# Mutating a minibinder against phosphoglucosamine mutase / phosphomannomutase

The target is phosphoglucosamine mutase / phosphomannomutase from Alphaproteobacteria.

Target sequence: MNNFNLIVNQNGFREYDARWLYPDDINLEGIKHLGMGLGTQIVSRTKKNPRVVVGHDYRSYSEDIKKSLIEGLIQAGCAVEDVGLSLSPMVYFAQFELDADAVAMVTASHNENGWTGVKMGIEKALTHAPEEMAELKDIVLNQKFKLDQGSYKEIKGFKEIYTNDLVSKNKIKKKLKQ

Starting binder: GFIEELFEEAREKAKEVLTEEQMKIYDYMMEDFRYEVEYFAENFNPSQEEIRNMVRAARNFLIFMQFVLEKQAEEAQQ

The two are predicted to dock like this:
Amino acid sequence: MNNFNLIVNQNGFREYDARWLYPDDINLEGIKHLGMGLGTQIVSRTKKNPRVVVGHDYRSYSEDIKKSLIEGLIQAGCAVEDVGLSLSPMVYFAQFELDADAVAMVTASHNENGWTGVKMGIEKALTHAPEEMAELKDIVLNQKFKLDQGSYKEIKGFKEIYTNDLVSKNKIKKKLKQ
Amino acid sequence: GFIEELFEEAREKAKEVLTEEQMKIYDYMMEDFRYEVEYFAENFNPSQEEIRNMVRAARNFLIFMQFVLEKQAEEAQQ
């Protein structure tokens, strides 16, 4: 492996999330750039060394993509809390339970195998707003990164907490229409 | 099938308490989750009860978070 090519197709930045064919439309170096850009954005909108929860879905390639995304987030100064193999709602729940400043989930969800993507939210938002996506696109494509020293921590056992807290304890009671 | 029916049931209950705007975010999140559950079911052979609990937990969380976000927006306007 002599040189890394940077591939990050501009059309992968969508209205509320980011999606690409992997590795043709974004490669691991492109994902690292996405992480540096997202980390830069999170810092600018929150604070120095923000805490960011990250997870990945069951696709065979998603763990490698998450690792590259995390590398970028760390280089932008984020304190990454990695919940590992998860489901999208579990990662958002983890942001709430851990009181993190942002969340990122590596998933291409409704796309066929061969796709990847990242769902993102800042300060407990359930999704990026379109202006946040446009800002991120600009930071990544024009490499407007602000580097800082981040950190990494693995969080274990969160799937069990999710199931126990939301299903068995019935934390949210809603009166349904009679 | 079974998984489709669970997501339809969850959605109908969410519609009873969420606005149309909130349902857009709900649908966005649950569409992705449905593919995750289908992959999980094909590869890990979970029980029907386990799948049902995953879907119900996701619905309840998304409803709860919409309430939290409403409260934060109201406080920011004060």

All structures and outcomes here come from prediction, and no affinity has been measured.

## E16->S

The binder mutation E16->S leaves the modelled interface about as good as before. Neither side chain makes steady contact with the target from this helix 1 position, so the starting design remains the baseline.

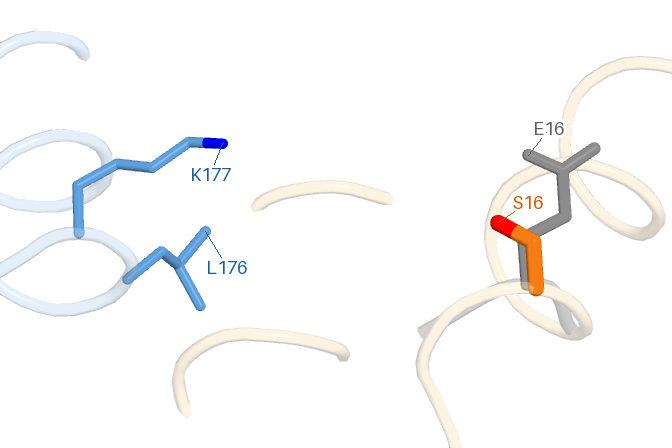
E16->S near target L176 and K177, with the old side chain gray, the new one orange and target residues blue. Here and below, any dashes link polar atoms that lie close in one sampled model; the discussion ignores those that don't recur across predictions.

## E36->R and M54->F

Together, E36->R and M54->F are predicted to destabilize the complex. In the baseline, both residues lie against target L87, and E36, in helix 2, hydrogen-bonds to the side chain and backbone of target S88. Arginine cannot accept hydrogen bonds as a carboxylate does, which may matter, but the mutant has no reliable docking arrangement to inspect. It is dropped.

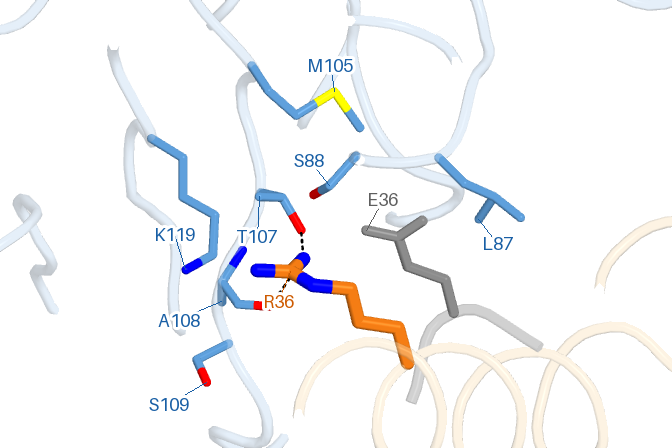
E36->R with target L87, S88, S109 and K119.

## F44->L and M54->R

With F44->L and M54->R, the modelled interface deteriorates, and the baseline stays. Binder F44 normally rests on target Y58, and M54 on target L87. A charge may be unwelcome beside that leucine, although the mutant's placement is too uncertain to blame either mutation.

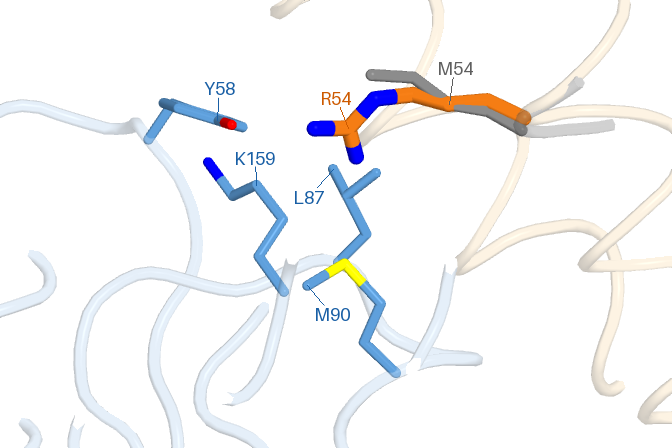
M54->R laid onto the baseline's pose, near target Y58, L87, M90 and K159.

## Y28->E, A57->K and L62->K

Combining Y28->E, A57->K and L62->K is predicted to destabilize the complex. In the baseline, Y28 hydrogen-bonds to target D17, A57 nestles against target Y162 and L166, and L62 grazes target L126. The mutations could set one acid beside another and put lysines on nonpolar surface, but no trustworthy binding geometry emerges. None is kept.

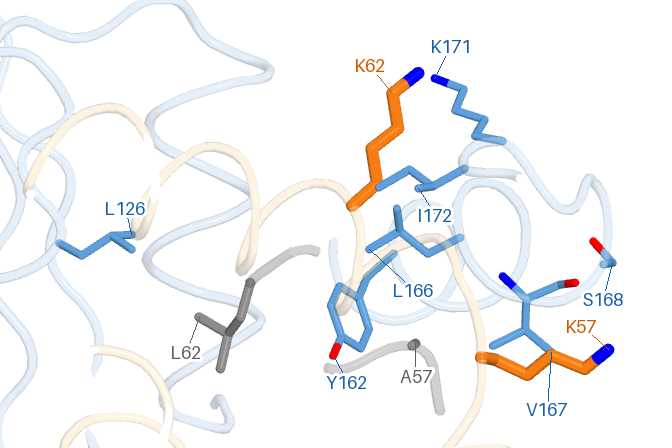
A57->K and L62->K laid onto the baseline's pose, near target L126, Y162 and L166.

## V17->I and E36->R

The modelled interface deteriorates with V17->I and E36->R, and the mutant is discarded. Binder V17 only brushes target K175, whereas E36 holds target S88. As before, the model cannot place a binder carrying R36 with confidence. This casts suspicion on the arginine, though it is never tested alone.

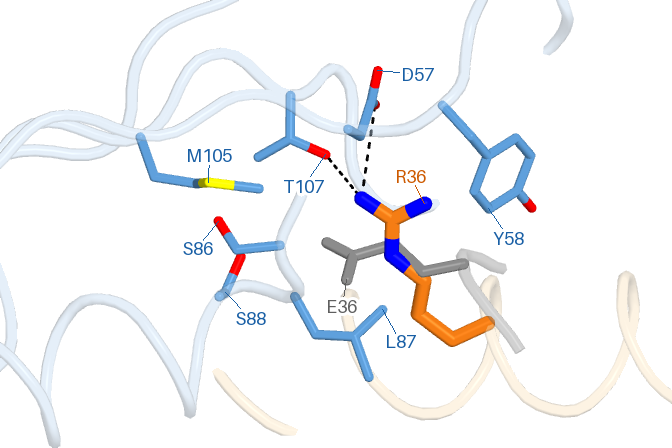
E36->R with target Y58, S86, L87 and S88.

## N43->H, A58->T and Q72->K

The mutant carrying N43->H, A58->T and Q72->K is predicted to stabilize the complex greatly, and becomes the baseline. In helix 3, T58 retains alanine's contact with target P89 and its backbone hydrogen bond to target Y162, while its hydroxyl allows a further bond to that tyrosine. K72 forms a salt bridge with target E123, where glutamine had no steady partner. Position 43 has no lasting contact before or after.

Elsewhere, binder F61 gains target F96, and binder M65 trades target F96 and L126 for A125. The new polar bonds plausibly help, but no single mutation can be credited.

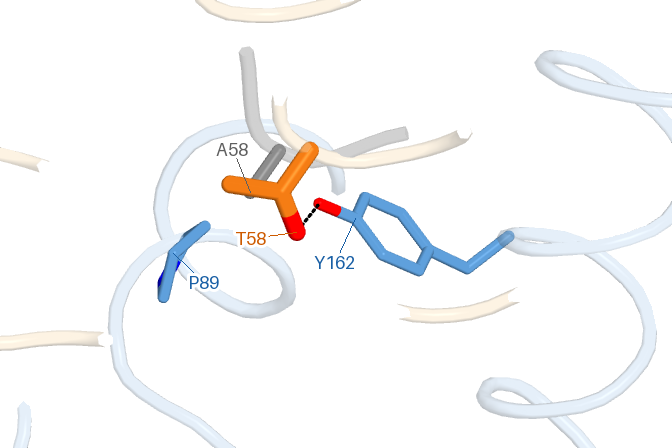
A58->T with target P89 and Y162.

## D32->E and F40->Y

With D32->E and F40->Y, the modelled interface improves, and both mutations are carried forward. E32 preserves aspartate's salt bridge to target K119 and hydrogen bond to target S109, but loses the bond to target H110. F40 had only skimmed target K159; tyrosine's hydroxyl now hydrogen-bonds to it. That bond is a possible source of the gain, though the two helix 2 mutations are not separated.

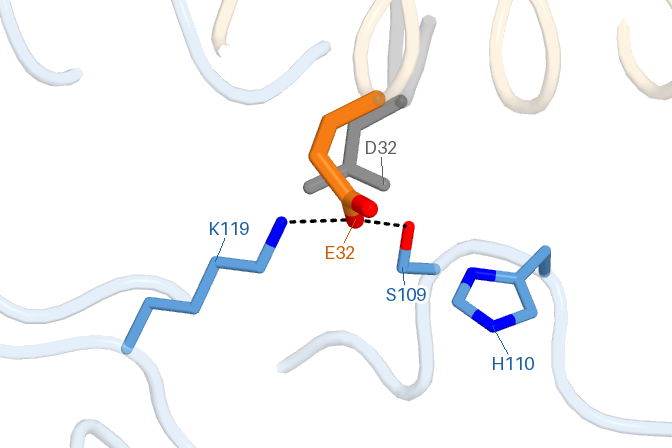
D32->E with target S109, H110 and K119.

## E32->K and E36->D

E32->K with E36->D is predicted to destabilize the complex, so both glutamates stay. K32 gives up the bonds to target S109 and K119, as expected when a cation replaces an acid facing lysine. D36 still touches target L87 but no longer bonds to S88. Aspartate is one methylene shorter than glutamate, suggesting that reach matters here as well as charge.

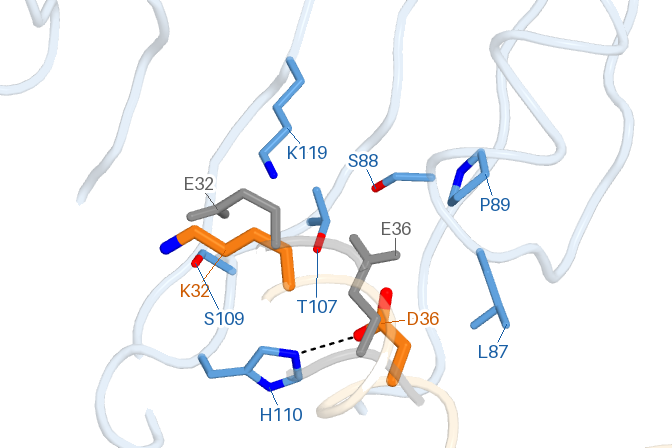
E32->K and E36->D with target L87, S88, S109 and K119.

## L62->Y

On its own, L62->Y improves the modelled interface and enters the baseline. Leucine has no steady target contact, whereas tyrosine lies against target P89, which neighboring binder F61 now also reaches. Aromatic rings pack well on proline, and this probably outweighs the contacts lost by binder V17 and M29.

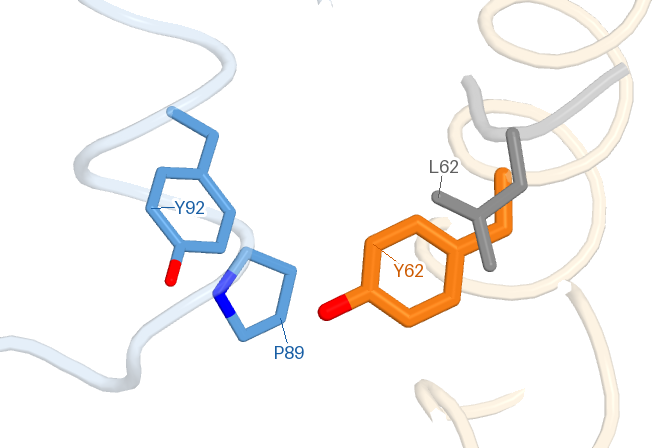
L62->Y with target P89 and Y92.

## F33->M and A57->E

The modelled interface deteriorates sharply under F33->M and A57->E, and neither is retained. F33 spans target L87 and P89, while methionine keeps only P89. E57 keeps target Y162 and bonds to the backbone of target S168, but loses L166 and approaches the like charge of target D165. Thinner packing and repulsion may both contribute, despite a new salt bridge from binder R56 to D165.

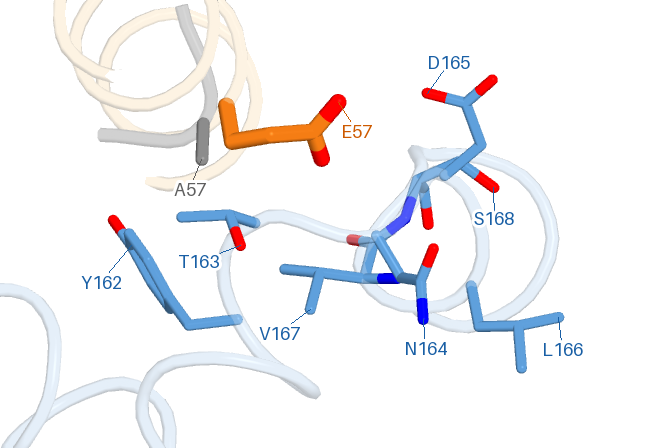
A57->E with target Y162, D165, L166 and S168.

## Y35->F and Y62->R

Y35->F and Y62->R together are predicted to destabilize the complex severely, leaving the baseline unchanged. F35 meets target H110 just as tyrosine does, but R62 loses target P89. The binder also shifts, breaking the bond between its Y40 and target K159. Since Y62 helped on its own, its removal is the likelier cause.

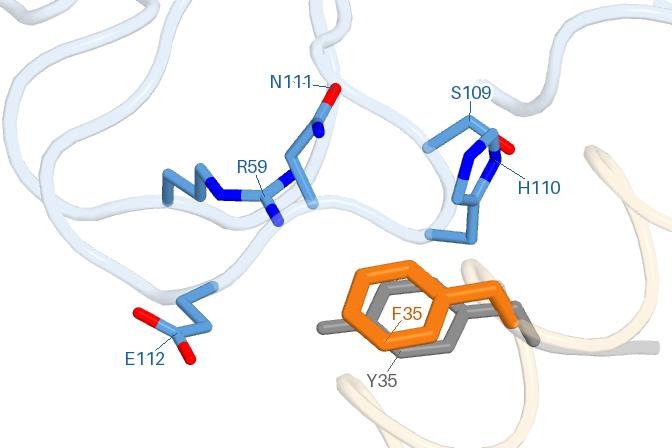
Y35->F with target S109, H110 and N111.

## F44->M and M54->L

The pair F44->M and M54->L improves the modelled interface and is adopted. M44 keeps phenylalanine's contact with target Y58. In helix 3, L54 exchanges methionine's partners, target L87 and M90, for K159 and Y162. Binder Y40 now covers L87, binder H43 reaches Y58, and binder E36 gains a salt bridge to target K119. The benefit may come from this collective repacking.

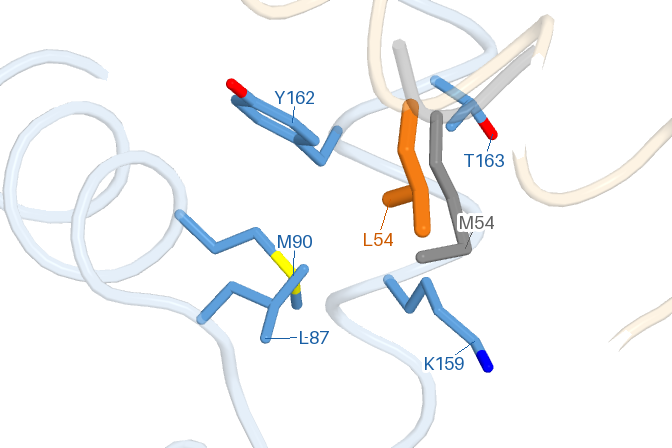
M54->L with target L87, M90, K159 and Y162.

## Y35->K and N53->K

Introducing Y35->K and N53->K has little net effect on the modelled interface, so the baseline stands. The lysines keep their predecessors' contacts, K35 with target H110 and K53 with target T163, perhaps through their nonpolar stems. Binder E36 loses its salt bridge and binder A57 some packing, without evident cost.

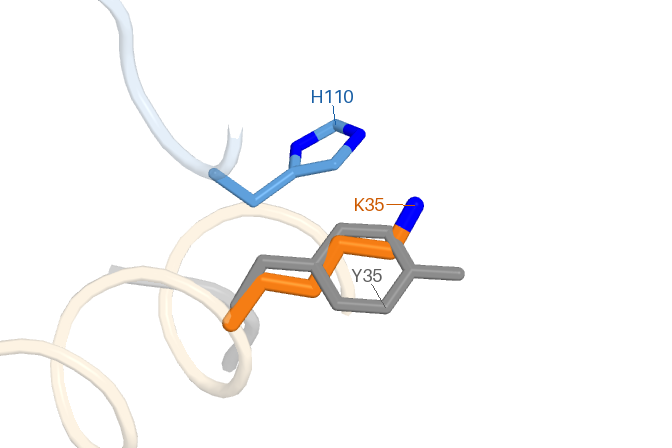
Y35->K with target H110.

## Y35->K

Alone, Y35->K is predicted neither to stabilize nor to destabilize the complex appreciably, and it is not kept. Lysine again takes tyrosine's place against target H110, so an aromatic ring seems unnecessary here. The salt bridge between binder E36 and target K119 again disappears, suggesting that it is dispensable.

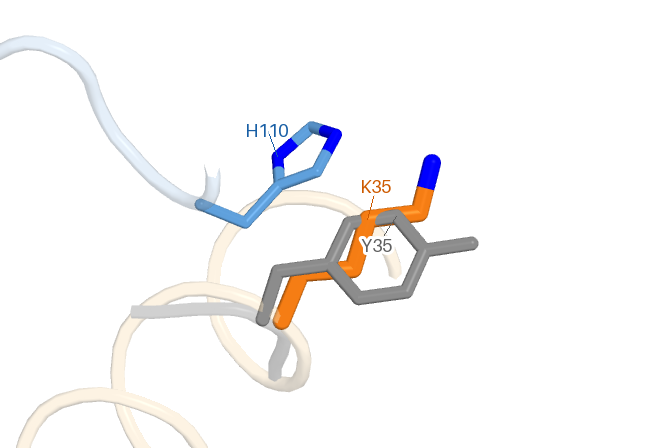
Y35->K beside target H110.

## K24->E

After K24->E, the modelled interface is essentially unchanged, and the baseline keeps its lysine. Neither residue engages the target from this helix 2 position, which probably explains why charge reversal is tolerated.

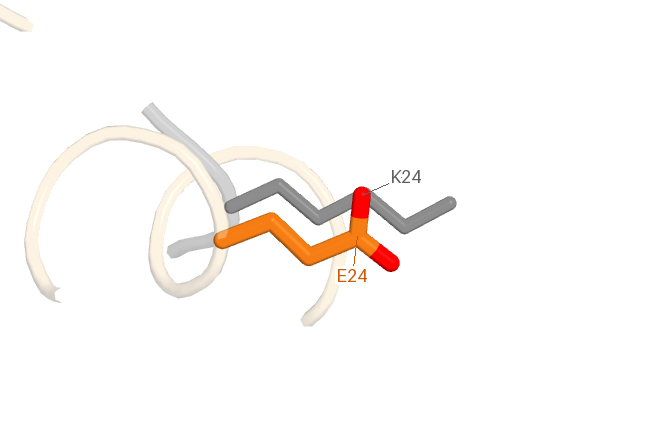
K24->E, with no target residue near enough to draw.

## E50->M and L54->Y

E50->M and L54->Y are jointly predicted to destabilize the complex and are rejected. Methionine cannot maintain E50's salt bridge to target K159. The bulkier Y54 leaves target K159 and Y162 for L87, M90 and T163, while binder Y40 loses both L87 and its hydrogen bond to K159. Leaving that lysine without these partners may explain the decline.

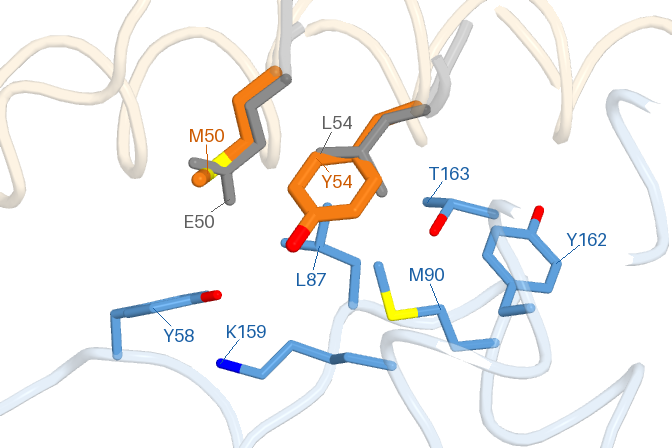
E50->M and L54->Y with target L87, M90, K159, Y162 and T163.

## What the predictions favor

The best design carries D32->E, F40->Y, N43->H, F44->M, M54->L, A58->T, L62->Y and Q72->K. Its modelled interface is confidently placed and greatly improved over the start.

Final binder: GFIEELFEEAREKAKEVLTEEQMKIYDYMMEEFRYEVEYYAEHMNPSQEEIRNLVRATRNFYIFMQFVLEKKAEEAQQ

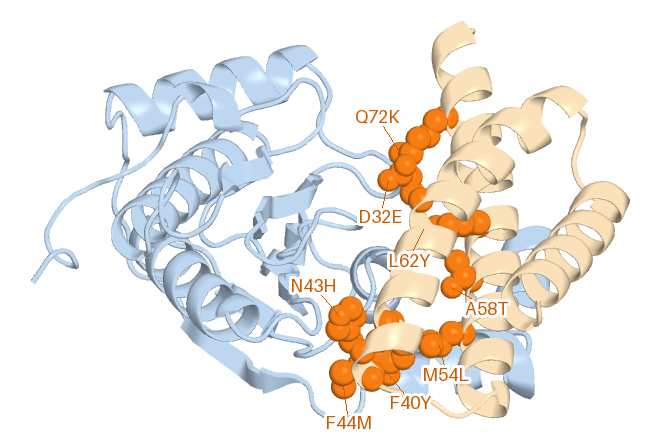
The final complex, with the target pale blue, the binder pale orange and side chains that differ from the start as orange spheres.

The predictions favor a nonpolar core supplied by helices 2 and 3. Binder F33, F61 and Y62 surround target P89, with Y62 the only individually isolated gain. Binder F61 and F64 cover the hydrophobic surface around target F96, and binder Y39, H43 and M44 meet target Y58. Leucine at 54 and a small residue at 57 suit the surface around target Y162.

Favored polar groups have specific partners: binder E36 with target S88, Y40 and E50 with target K159, T58 with target Y162, and K72 with target E123. Binder positions 16, 24 and 35 tolerate the substitutions tried.

The models argue against shortening E36, placing positive charge at 32, 36 or 62, charging 57, and putting aromatics or arginine at 54. These warnings all come from combined mutations, so the share of each remains uncertain.